# Substitutions at the interface of a minibinder with ATP synthase subunit delta

An arginine stood out at the binding site on the target, ATP synthase subunit delta from Alphaproteobacteria. It projected from a strand beside a patch of isoleucine, valine and leucine, presenting both a positive charge and a long aliphatic stem.

Target sequence: MTSATQGSTGLAERYATALFELAEADKALDEVAAELKQLQELIQASGDLQRLIRSPVISRADQCRAIEAILKHLGVRDLTRRFVGLVAHNRRLFALPIIIDAFSRRLARDRGETTAEVTSAKPLTSDQLASIAAALKQVDGTQVSLTTRTDPELLGGLVVKIGSRMIDSSLRTKLLRLSFAIKGIG

Starting minibinder, 65 residues: SFEAFMAIYEKYSDLIRASDDKREKERLEREFKRRYERAMRDMADDRELRILMAIMYAVLRMYVQ

In silico complex, binder last:
């Protein structure tokens, strides 16, 4: 366990809360959310950008210049630009994806949206994600925010978490239950 | 009850994944769909359970493909 990982989580929540309050005060929550989503999609699509935000050998000055150029290209509002610039200036750009996730979770809570997390042993394909999204759209009610994770330790099947409820339909758990049943016989 | 729904999901999921015959998979999916629709009506007031069941049905349909 590393201190940087634990610090990044707590730090990310502080940055996300600050941005949320500023964007709320400017009545720009949706706009800031859309801009952060664009940035996150670009990060996910670009190995060079992933290296930029995570590499220990790239100077702070170079990170600041590079991220500013990207934000100019995206045409984000001044609040978003200043916020990401502050993150880079404080040497926290590596945490930017975690900060974006925390902002999205805070926004979902503010709107009463339900968050669904699906964990699978192998990454879900885009077709599989689309099928889940289509099924969720048919459910009456408010918006559902879907996130996915991959955990090979599940061996197979899925774990689904909705709010406080969790369903574990993984092969890992089925094998564990079988192990307990054998010991109980035994 | 939701526990009963999950037991039925596990049963049909296993049968569908074990089958080599797409028509049999589709028949099993239609049988499960009736159980799913009943569960959705029975738990209509619990939005989180309805979301869970919808996800599980979507996953089961993936095994038919």
């Amino acid at each position: 366990m590393t201190s940087a990982t634990q610090g990044s989580t707590g730090l990310a929540e502080r940055y996300a809360t600050a941005l949320f309050e500023l964007a709320e005060a400017d009545k720009a929550l949706d706009e800031v959310a859309a801009e952060l989503k664009q940035l996150q999609e670009l990060i996910q699509a670009s190995g060079d950008l992933q290296r930029l935000i995570r590499s220990p050998v790239i100077s702070r000055a170079d990170q600041c210049r590079a991220i500013e150029a990207i934000l100019k290209h995206l045409g984000v509002r001044d609040l978003t630009r200043r916020f990401v610039g502050l993150v880079a200036h404080n040497r926290r750009l590596f945490a930017l994806p975690i900060i974006i996730d925390a902002f999205s979770r805070r926004l979902a809570r503010d709107r009463g949206e339900t968050t669904a997390e699906v964990t699978s042993a192998k990454p879900l394909t885009s077709d599989q994600l689309a099928s889940i999204a289509a099924a969720l759209k048919q459910v009456d009610g408010t918006q559902v925010s879907l996130t996915t994770r991959t955990d090979p330790e599940l061996l197979g099947g899925l774990v689904v978490k909705i709010g406080s409820r969790m369903i574990d339909s993984s092969l890992r758990t089925k094998l564990l239950r079988l192990s307990f049943a054998i010991k109980g016989i035994g | 009850s939701f526990e009963a729904f999950m037991a039925i999901y596990e049963k049909y999921s296993d049968l569908i994944r074990a089958s080599d015959d797409k028509r049999e998979k589709e028949r099993l999916e239609r049988e499960f769909k009736r159980r799913y629709e009943r569960a959705m009506r029975d738990m209509a007031d619990d939005r989180e359970l309805r979301i869970l069941m919808a996800i599980m049905y979507a996953v089961l349909r993936m095994y038919v493909q």

All structures and changes in binding described here were predicted by computation, and none was measured. In each trial, a script chose substitutions and applied them to the parent, the best design up to that point. Residues numbered up to 65 belong to the binder, and those above 100 to the target.

## Helix 3 and the preceding loop

In trial 1, D46L with M62R was predicted to destabilize the complex severely. In the parent, Asp46 in the loop formed a salt bridge with Arg165, and Met62 lay against Gln128 and Ile132. Losing the ion pair or placing a charge beside Ile132 may have been costly, but the variant could not be positioned reliably.

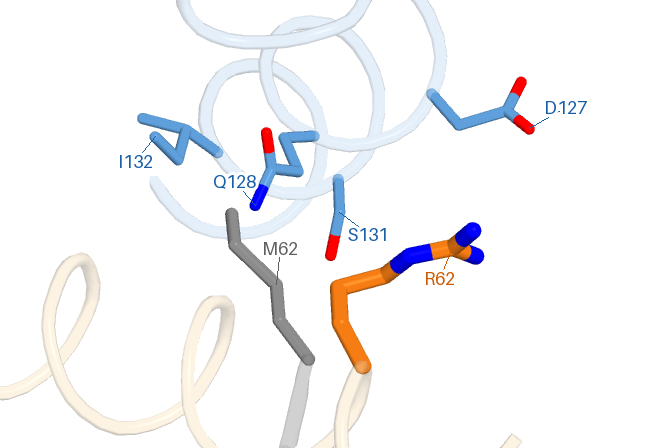
M62R near target Gln128, Ser131 and Ile132, with the old side chain in gray, the new one in orange and target residues in blue. Here and below, any dashes link polar atoms that lie close in one sampled model; the text goes by what most predictions agree on, which may be fewer bonds.

In trial 2, the computed affinity of the R47E/R50P variant fell far below the parent's. Arg47 had hydrogen-bonded to Thr114 and the backbone of Gln143, while Arg50 rested on Val139. No dependable binding mode emerged. Glutamate cannot donate hydrogen bonds as arginine does, and proline may have distorted helix 3.

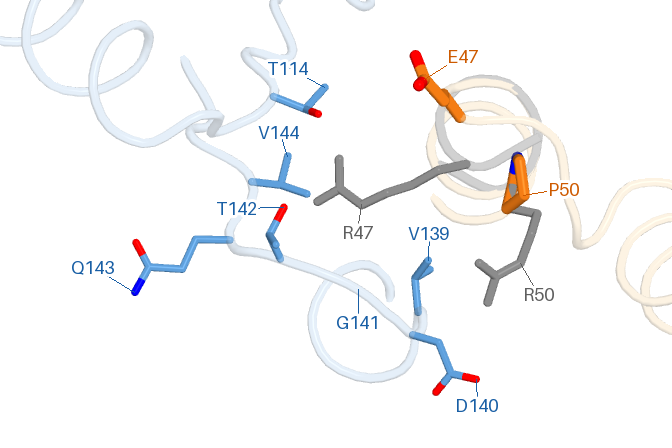
R47E and R50P, with the variant laid onto the parent's pose, near target Thr114, Val139, Asp140 and Gln143.

With R47L and A58E in place in trial 3, the target was predicted to be engaged less well than by the parent. The variant's placement was uncertain. Leucine could not supply the hydrogen bonds of Arg47, and glutamate introduced a charge where Ala58 had met nonpolar Ile132, so either could have been responsible.

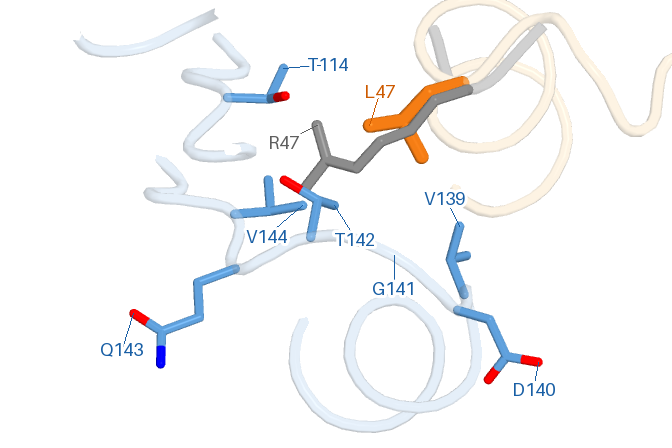
R47L near target Thr114, Thr142 and Gln143.

Trial 4 combined L49E and M62F, which stabilized the modelled complex. Glu49 kept the leucine's contact with Arg165 and added a salt bridge to it. Phe62 met Gln128 and Ile132, as methionine had, but with a broader, more rigid surface. Either change could have helped, and both were carried forward.

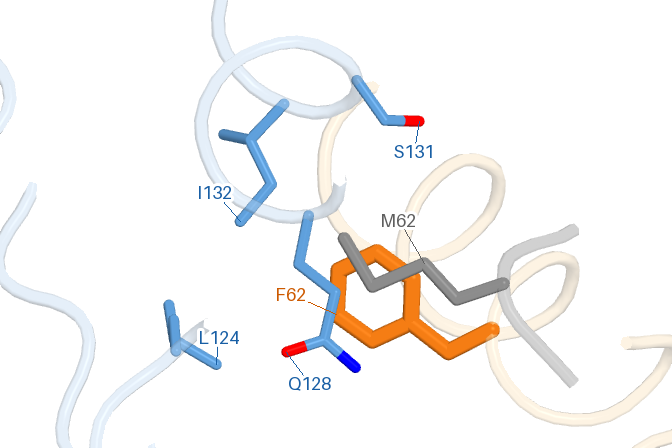
M62F beside target Leu124, Gln128, Ser131 and Ile132.

## The center of helix 3 and its flanks

In trial 5, the predicted affinity of the I51L/L52I variant improved over the parent's. Position 51 exchanged contacts with Thr114 and Thr142 for the more hydrophobic Leu136 and Val139. Position 52 lost Val160 but held Ile162, Arg165 and Ile167, and nearby Ile55 gained Val118. The altered branching apparently improved the nonpolar fit, despite the loss of a salt bridge between Glu48 and Arg165. This variant became the parent.

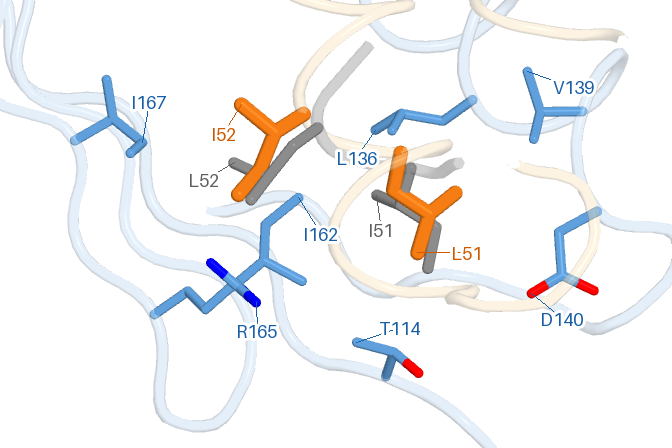
I51L and L52I among target Leu136, Val139, Ile162 and Ile167.

With A58Q and V59F in trial 6, the target was engaged better in the model. Where alanine had reached only Ile132, Gln58 also touched Ala135 and hydrogen-bonded to Ser131. Phe59 kept the valine's contact with Leu158 and extended to Val118, Ser120 and Leu124. The larger side chains seemed to fill available space, and both were retained.

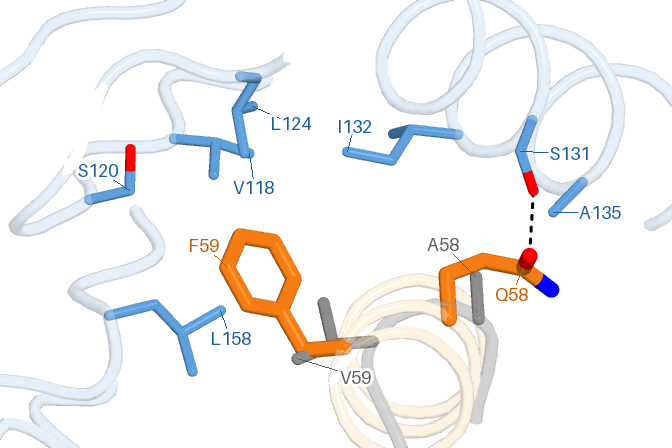
V59F and A58Q against target Val118, Leu124, Ser131, Ile132 and Leu158.

In trial 7, A54R with F59Y destabilized the predicted complex. Arg54 leaned on Val139, which alanine had only grazed, while binder Met40 lost its contact there. Tyr59 hydrogen-bonded to the backbone of Gly157 but gave up Val118 and Leu124, suggesting that accommodating the hydroxyl cost hydrophobic packing.

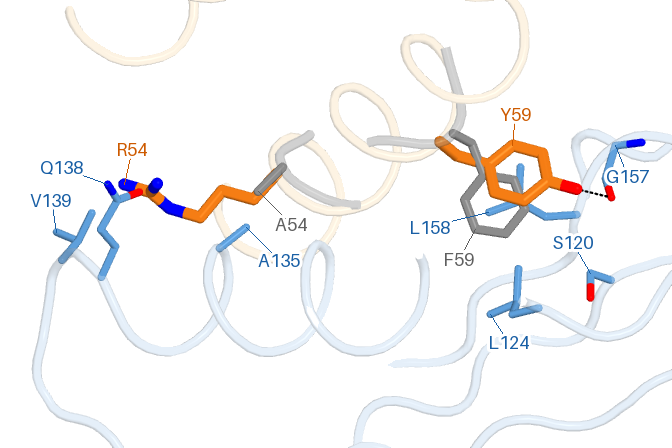
F59Y and A54R near target Ser120, Val139, Gly157 and Leu158.

In trial 8, the in silico affinity of the R47Q/Q58Y variant declined. In this parent, Arg47 formed a salt bridge with Asp140 and hydrogen bonds with Thr114, Thr142 and the backbone of Gly112. Glutamine kept only the bond to Thr142. Tyr58 touched Ala135 but lost Ser131 and Ile132. The loss of polar interactions at both positions probably contributed.

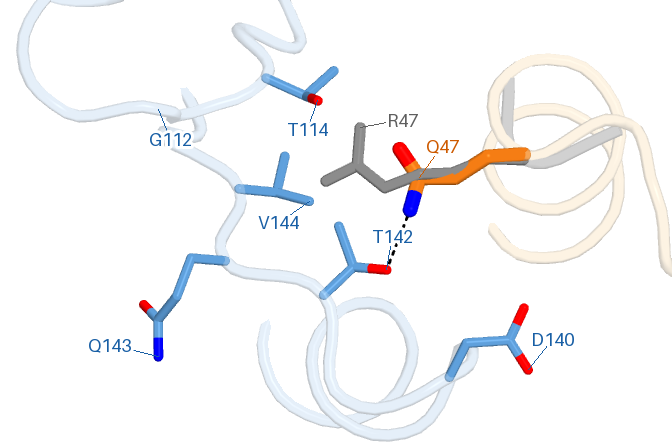
R47Q beside target Gly112, Thr114, Asp140 and Thr142.

## Helix 1 and the ends of helix 3

With E10R and D14P in trial 9, predicted engagement of the target was worse than the parent's. Glu10 and Asp14 had each paired with Lys174, and Glu10 had also hydrogen-bonded to Ser169. Arg10 found no stable partner, and Pro14 scarcely reached Lys174. The pair removed charge complementarity, and proline may also have disturbed helix 1.

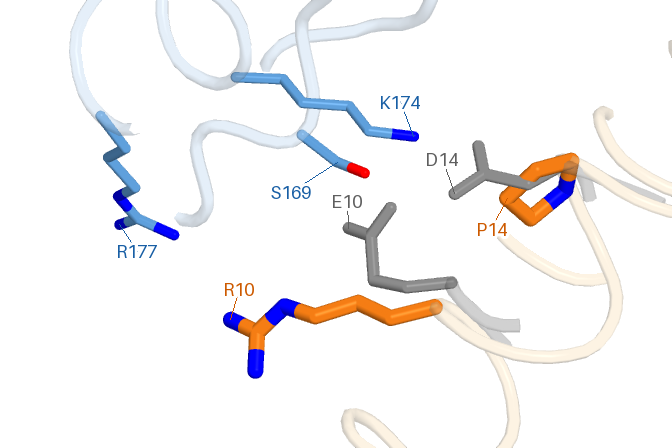
E10R and D14P near target Ser169, Lys174 and Arg177.

In trial 10, E48W with F62Y was computed to destabilize the complex greatly. Glu48 had rested against Ile162, and Phe62 against Gln128, Ser131 and Ile132. The bulky indole or the added hydroxyl may have fitted poorly, but without a trustworthy bound structure the cause remained unresolved.

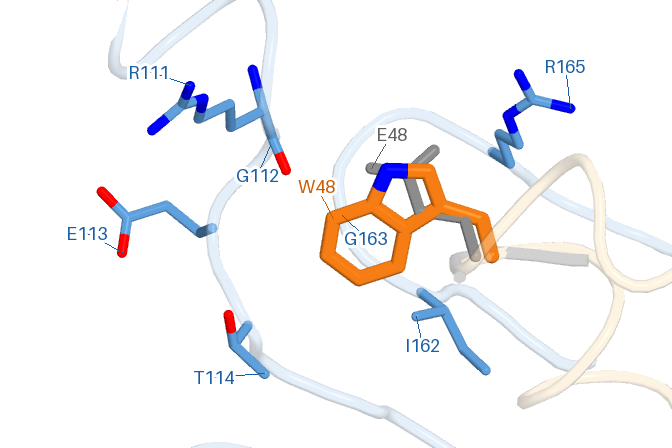
E48W near target Thr114, Ile162 and Arg165.

In trial 11, the modelled affinity of the F2H/F62R variant dropped sharply. His2 still contacted Ile167, though with a smaller, more polar ring. Arg62 retained Gln128 but lost Ser131 and Ile132. Both changes plausibly left hydrophobic target side chains less well covered.

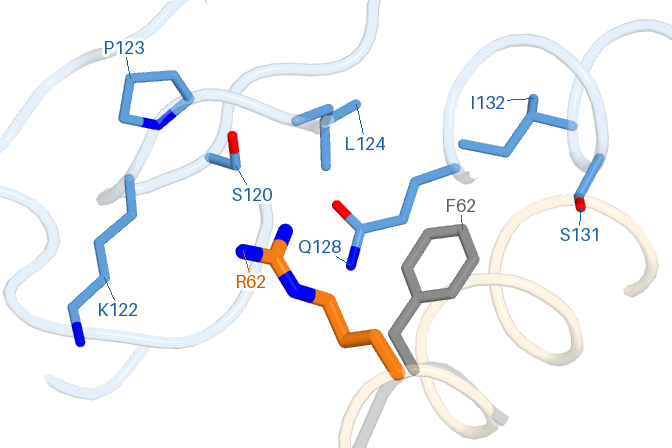
F62R near target Leu124, Gln128, Ser131 and Ile132.

With R47Q and F62D in trial 12, the target was expected to be engaged far less well than by the parent. Gln47 again kept only Thr142. Asp62 hydrogen-bonded to Gln128 but no longer reached Ser131 or Ile132, and Gln58 lost its bond to Ser131. The new polar contact seemed a poor replacement for the aromatic ring and the arginine network.

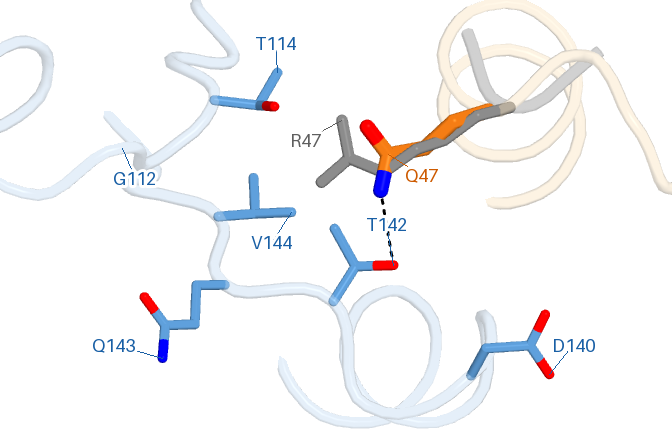
R47Q near target Thr114, Asp140 and Thr142.

## The strand surface and its charged edge

Trial 13 paired E10R with I55M and destabilized the computed complex. Arg10 gave up Ser169 and Lys174 and lay close to the like charge of Arg177. Met55 kept the isoleucine's contacts with Val118, Leu136 and Val160 and added Ile132. Repulsion was a plausible cause, although a cost from the more flexible methionine could not be excluded.

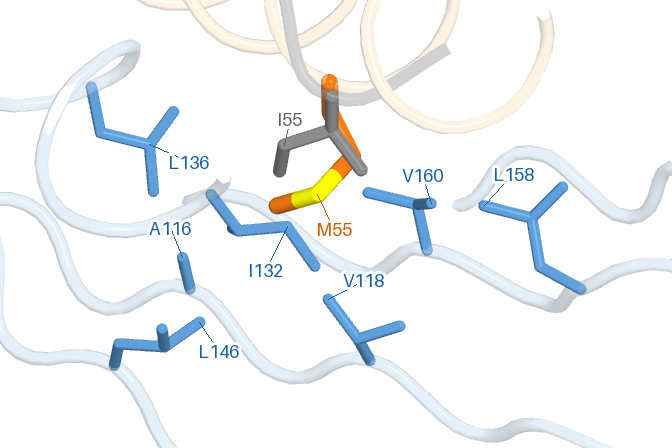
I55M among target Val118, Ile132, Leu136 and Val160.

In trial 14, the predicted affinity of the E49Y/L51M variant was on par with that of the parent, which was kept. Tyr49 lay against Arg165 without a salt bridge, while Glu48 regained one. Met51 preserved the leucine's contacts and added Val144. The neighboring glutamate may have compensated, and methionine appeared to be an adequate nonpolar replacement.

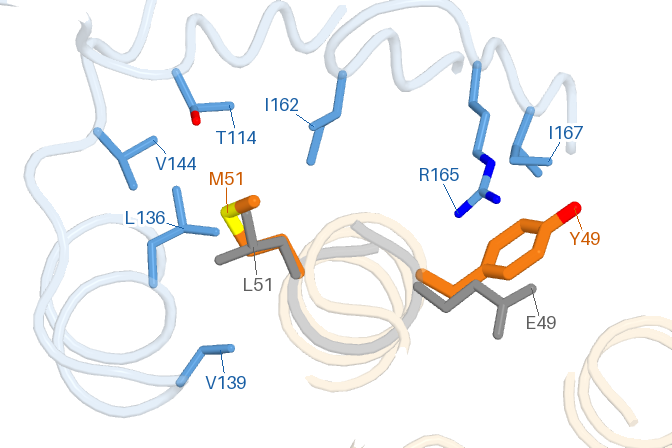
L51M and E49Y beside target Leu136, Val139, Val144 and Arg165.

With F2W and I55M in trial 15, modelled engagement was much worse than the parent's. Trp2 remained on Ile167, and Met55 again added Ile132 to the existing contacts. These contacts did not explain so large a decline, and neither substitution was tested alone.

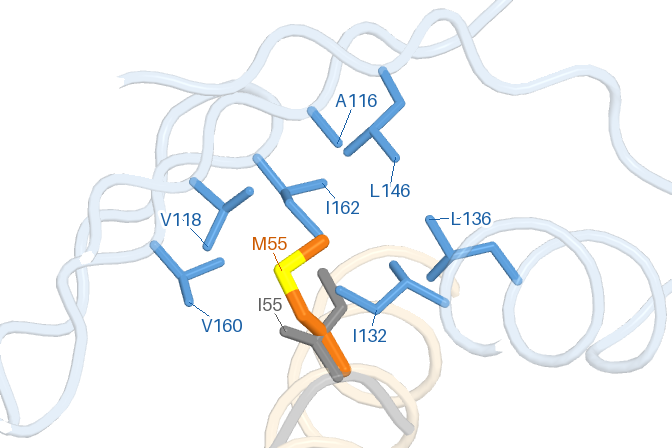
I55M near target Val118, Ile132, Leu136 and Ile162.

In trial 16, E48F with I52R was predicted to be strongly destabilizing. Phe48 extended beyond Ile162 to Thr114 and Arg165, while Arg52 met the same residues as isoleucine had: Ile162, Arg165 and Ile167. A positive charge between hydrophobic side chains and beside a target arginine was probably unfavorable, though removing the acid at position 48 may also have mattered.

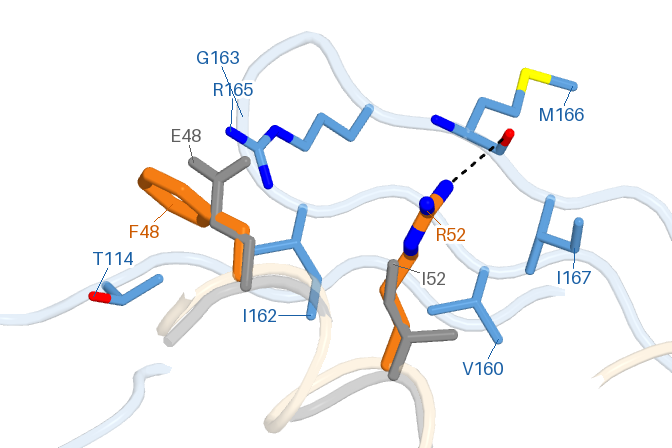
I52R and E48F against target Thr114, Ile162, Arg165 and Ile167.

In trial 17, the computed affinity of the E10Q/E49A variant roughly matched the parent's, and the parent was retained. Gln10 kept the hydrogen bond to Ser169 without the salt bridge to Lys174, and Ala49 only brushed Arg165. Both lost ion pairs seemed dispensable, perhaps because Asp14 and Asp46 still paired with those target residues.

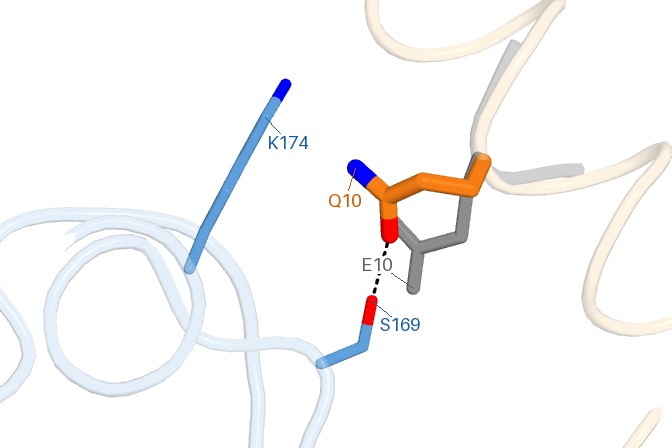
E10Q beside target Ser169 and Lys174.

With L51K and I52W in trial 18, the target was predicted to be engaged far more poorly than by the parent. Lys51 reached Asp140 but lost Thr114 and Ile162. Trp52 spread further along the strands to Val160, Lys161 and Met166, while the salt bridge from Asp46 to Arg165 disappeared. Charge in a nonpolar site, excess bulk, or both may have outweighed the wider contact.

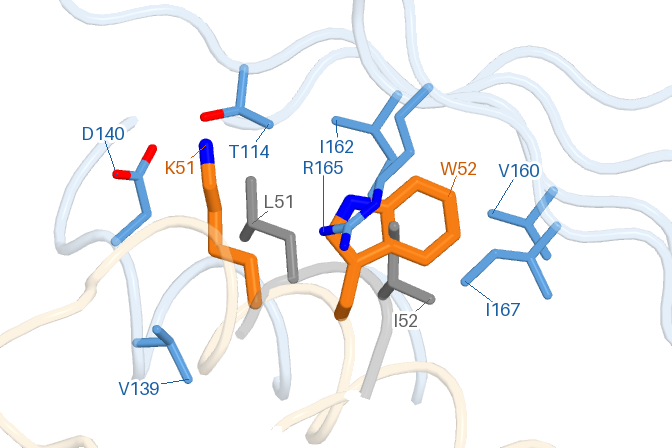
I52W and L51K near target Val139, Asp140, Val160, Ile162 and Arg165.

## The interface as a whole

The best design was the variant from trial 6, which carried L49E, I51L, L52I, A58Q, V59F and M62F. Its interface was modelled with confidence, and its predicted binding was far better than that of the starting design.

Final sequence: SFEAFMAIYEKYSDLIRASDDKREKERLEREFKRRYERAMRDMADDREERLIMAIMYQFLRFYVQ

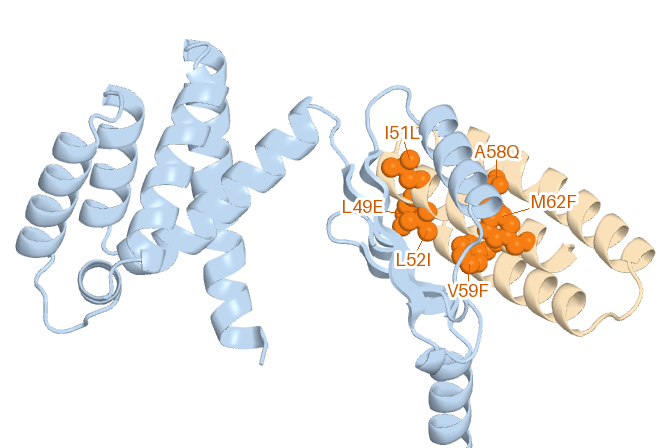
The final complex, with the target in pale blue, the binder in pale orange and side chains that differ from the start as orange spheres.

Because substitutions came in pairs, the preferences of individual positions remained inferences. The predictions favored a hydrophobic face on helix 3, with Leu51, Ile52 and Ile55 covering the target surface around Leu136, Val160, Ile162 and Ile167. They favored phenylalanine at position 59, against Val118, Leu124 and Leu158, at position 62, against Ile132, and at position 2, against Ile167. Around this core they favored Arg47 for Asp140 and the nearby threonines, Gln58 for Ser131, and acidic residues at positions 14 and 46 facing Lys174 and Arg165. Position 49 was permissive, position 10 accepted glutamate or glutamine, and position 51 tolerated methionine.

The predictions disfavored variants with charge at positions 51, 52 or 62, arginine at positions 10 or 54, proline within a helix, or any tested replacement of Arg47. Added size was not enough, since variants with tryptophan at position 2 or 52, an aromatic residue at 48, or tyrosine at 58, 59 or 62 all fared worse, as did both with Met55. The designs predicted to bind best combined closely fitting nonpolar side chains in the center with complementary polar groups at the rim.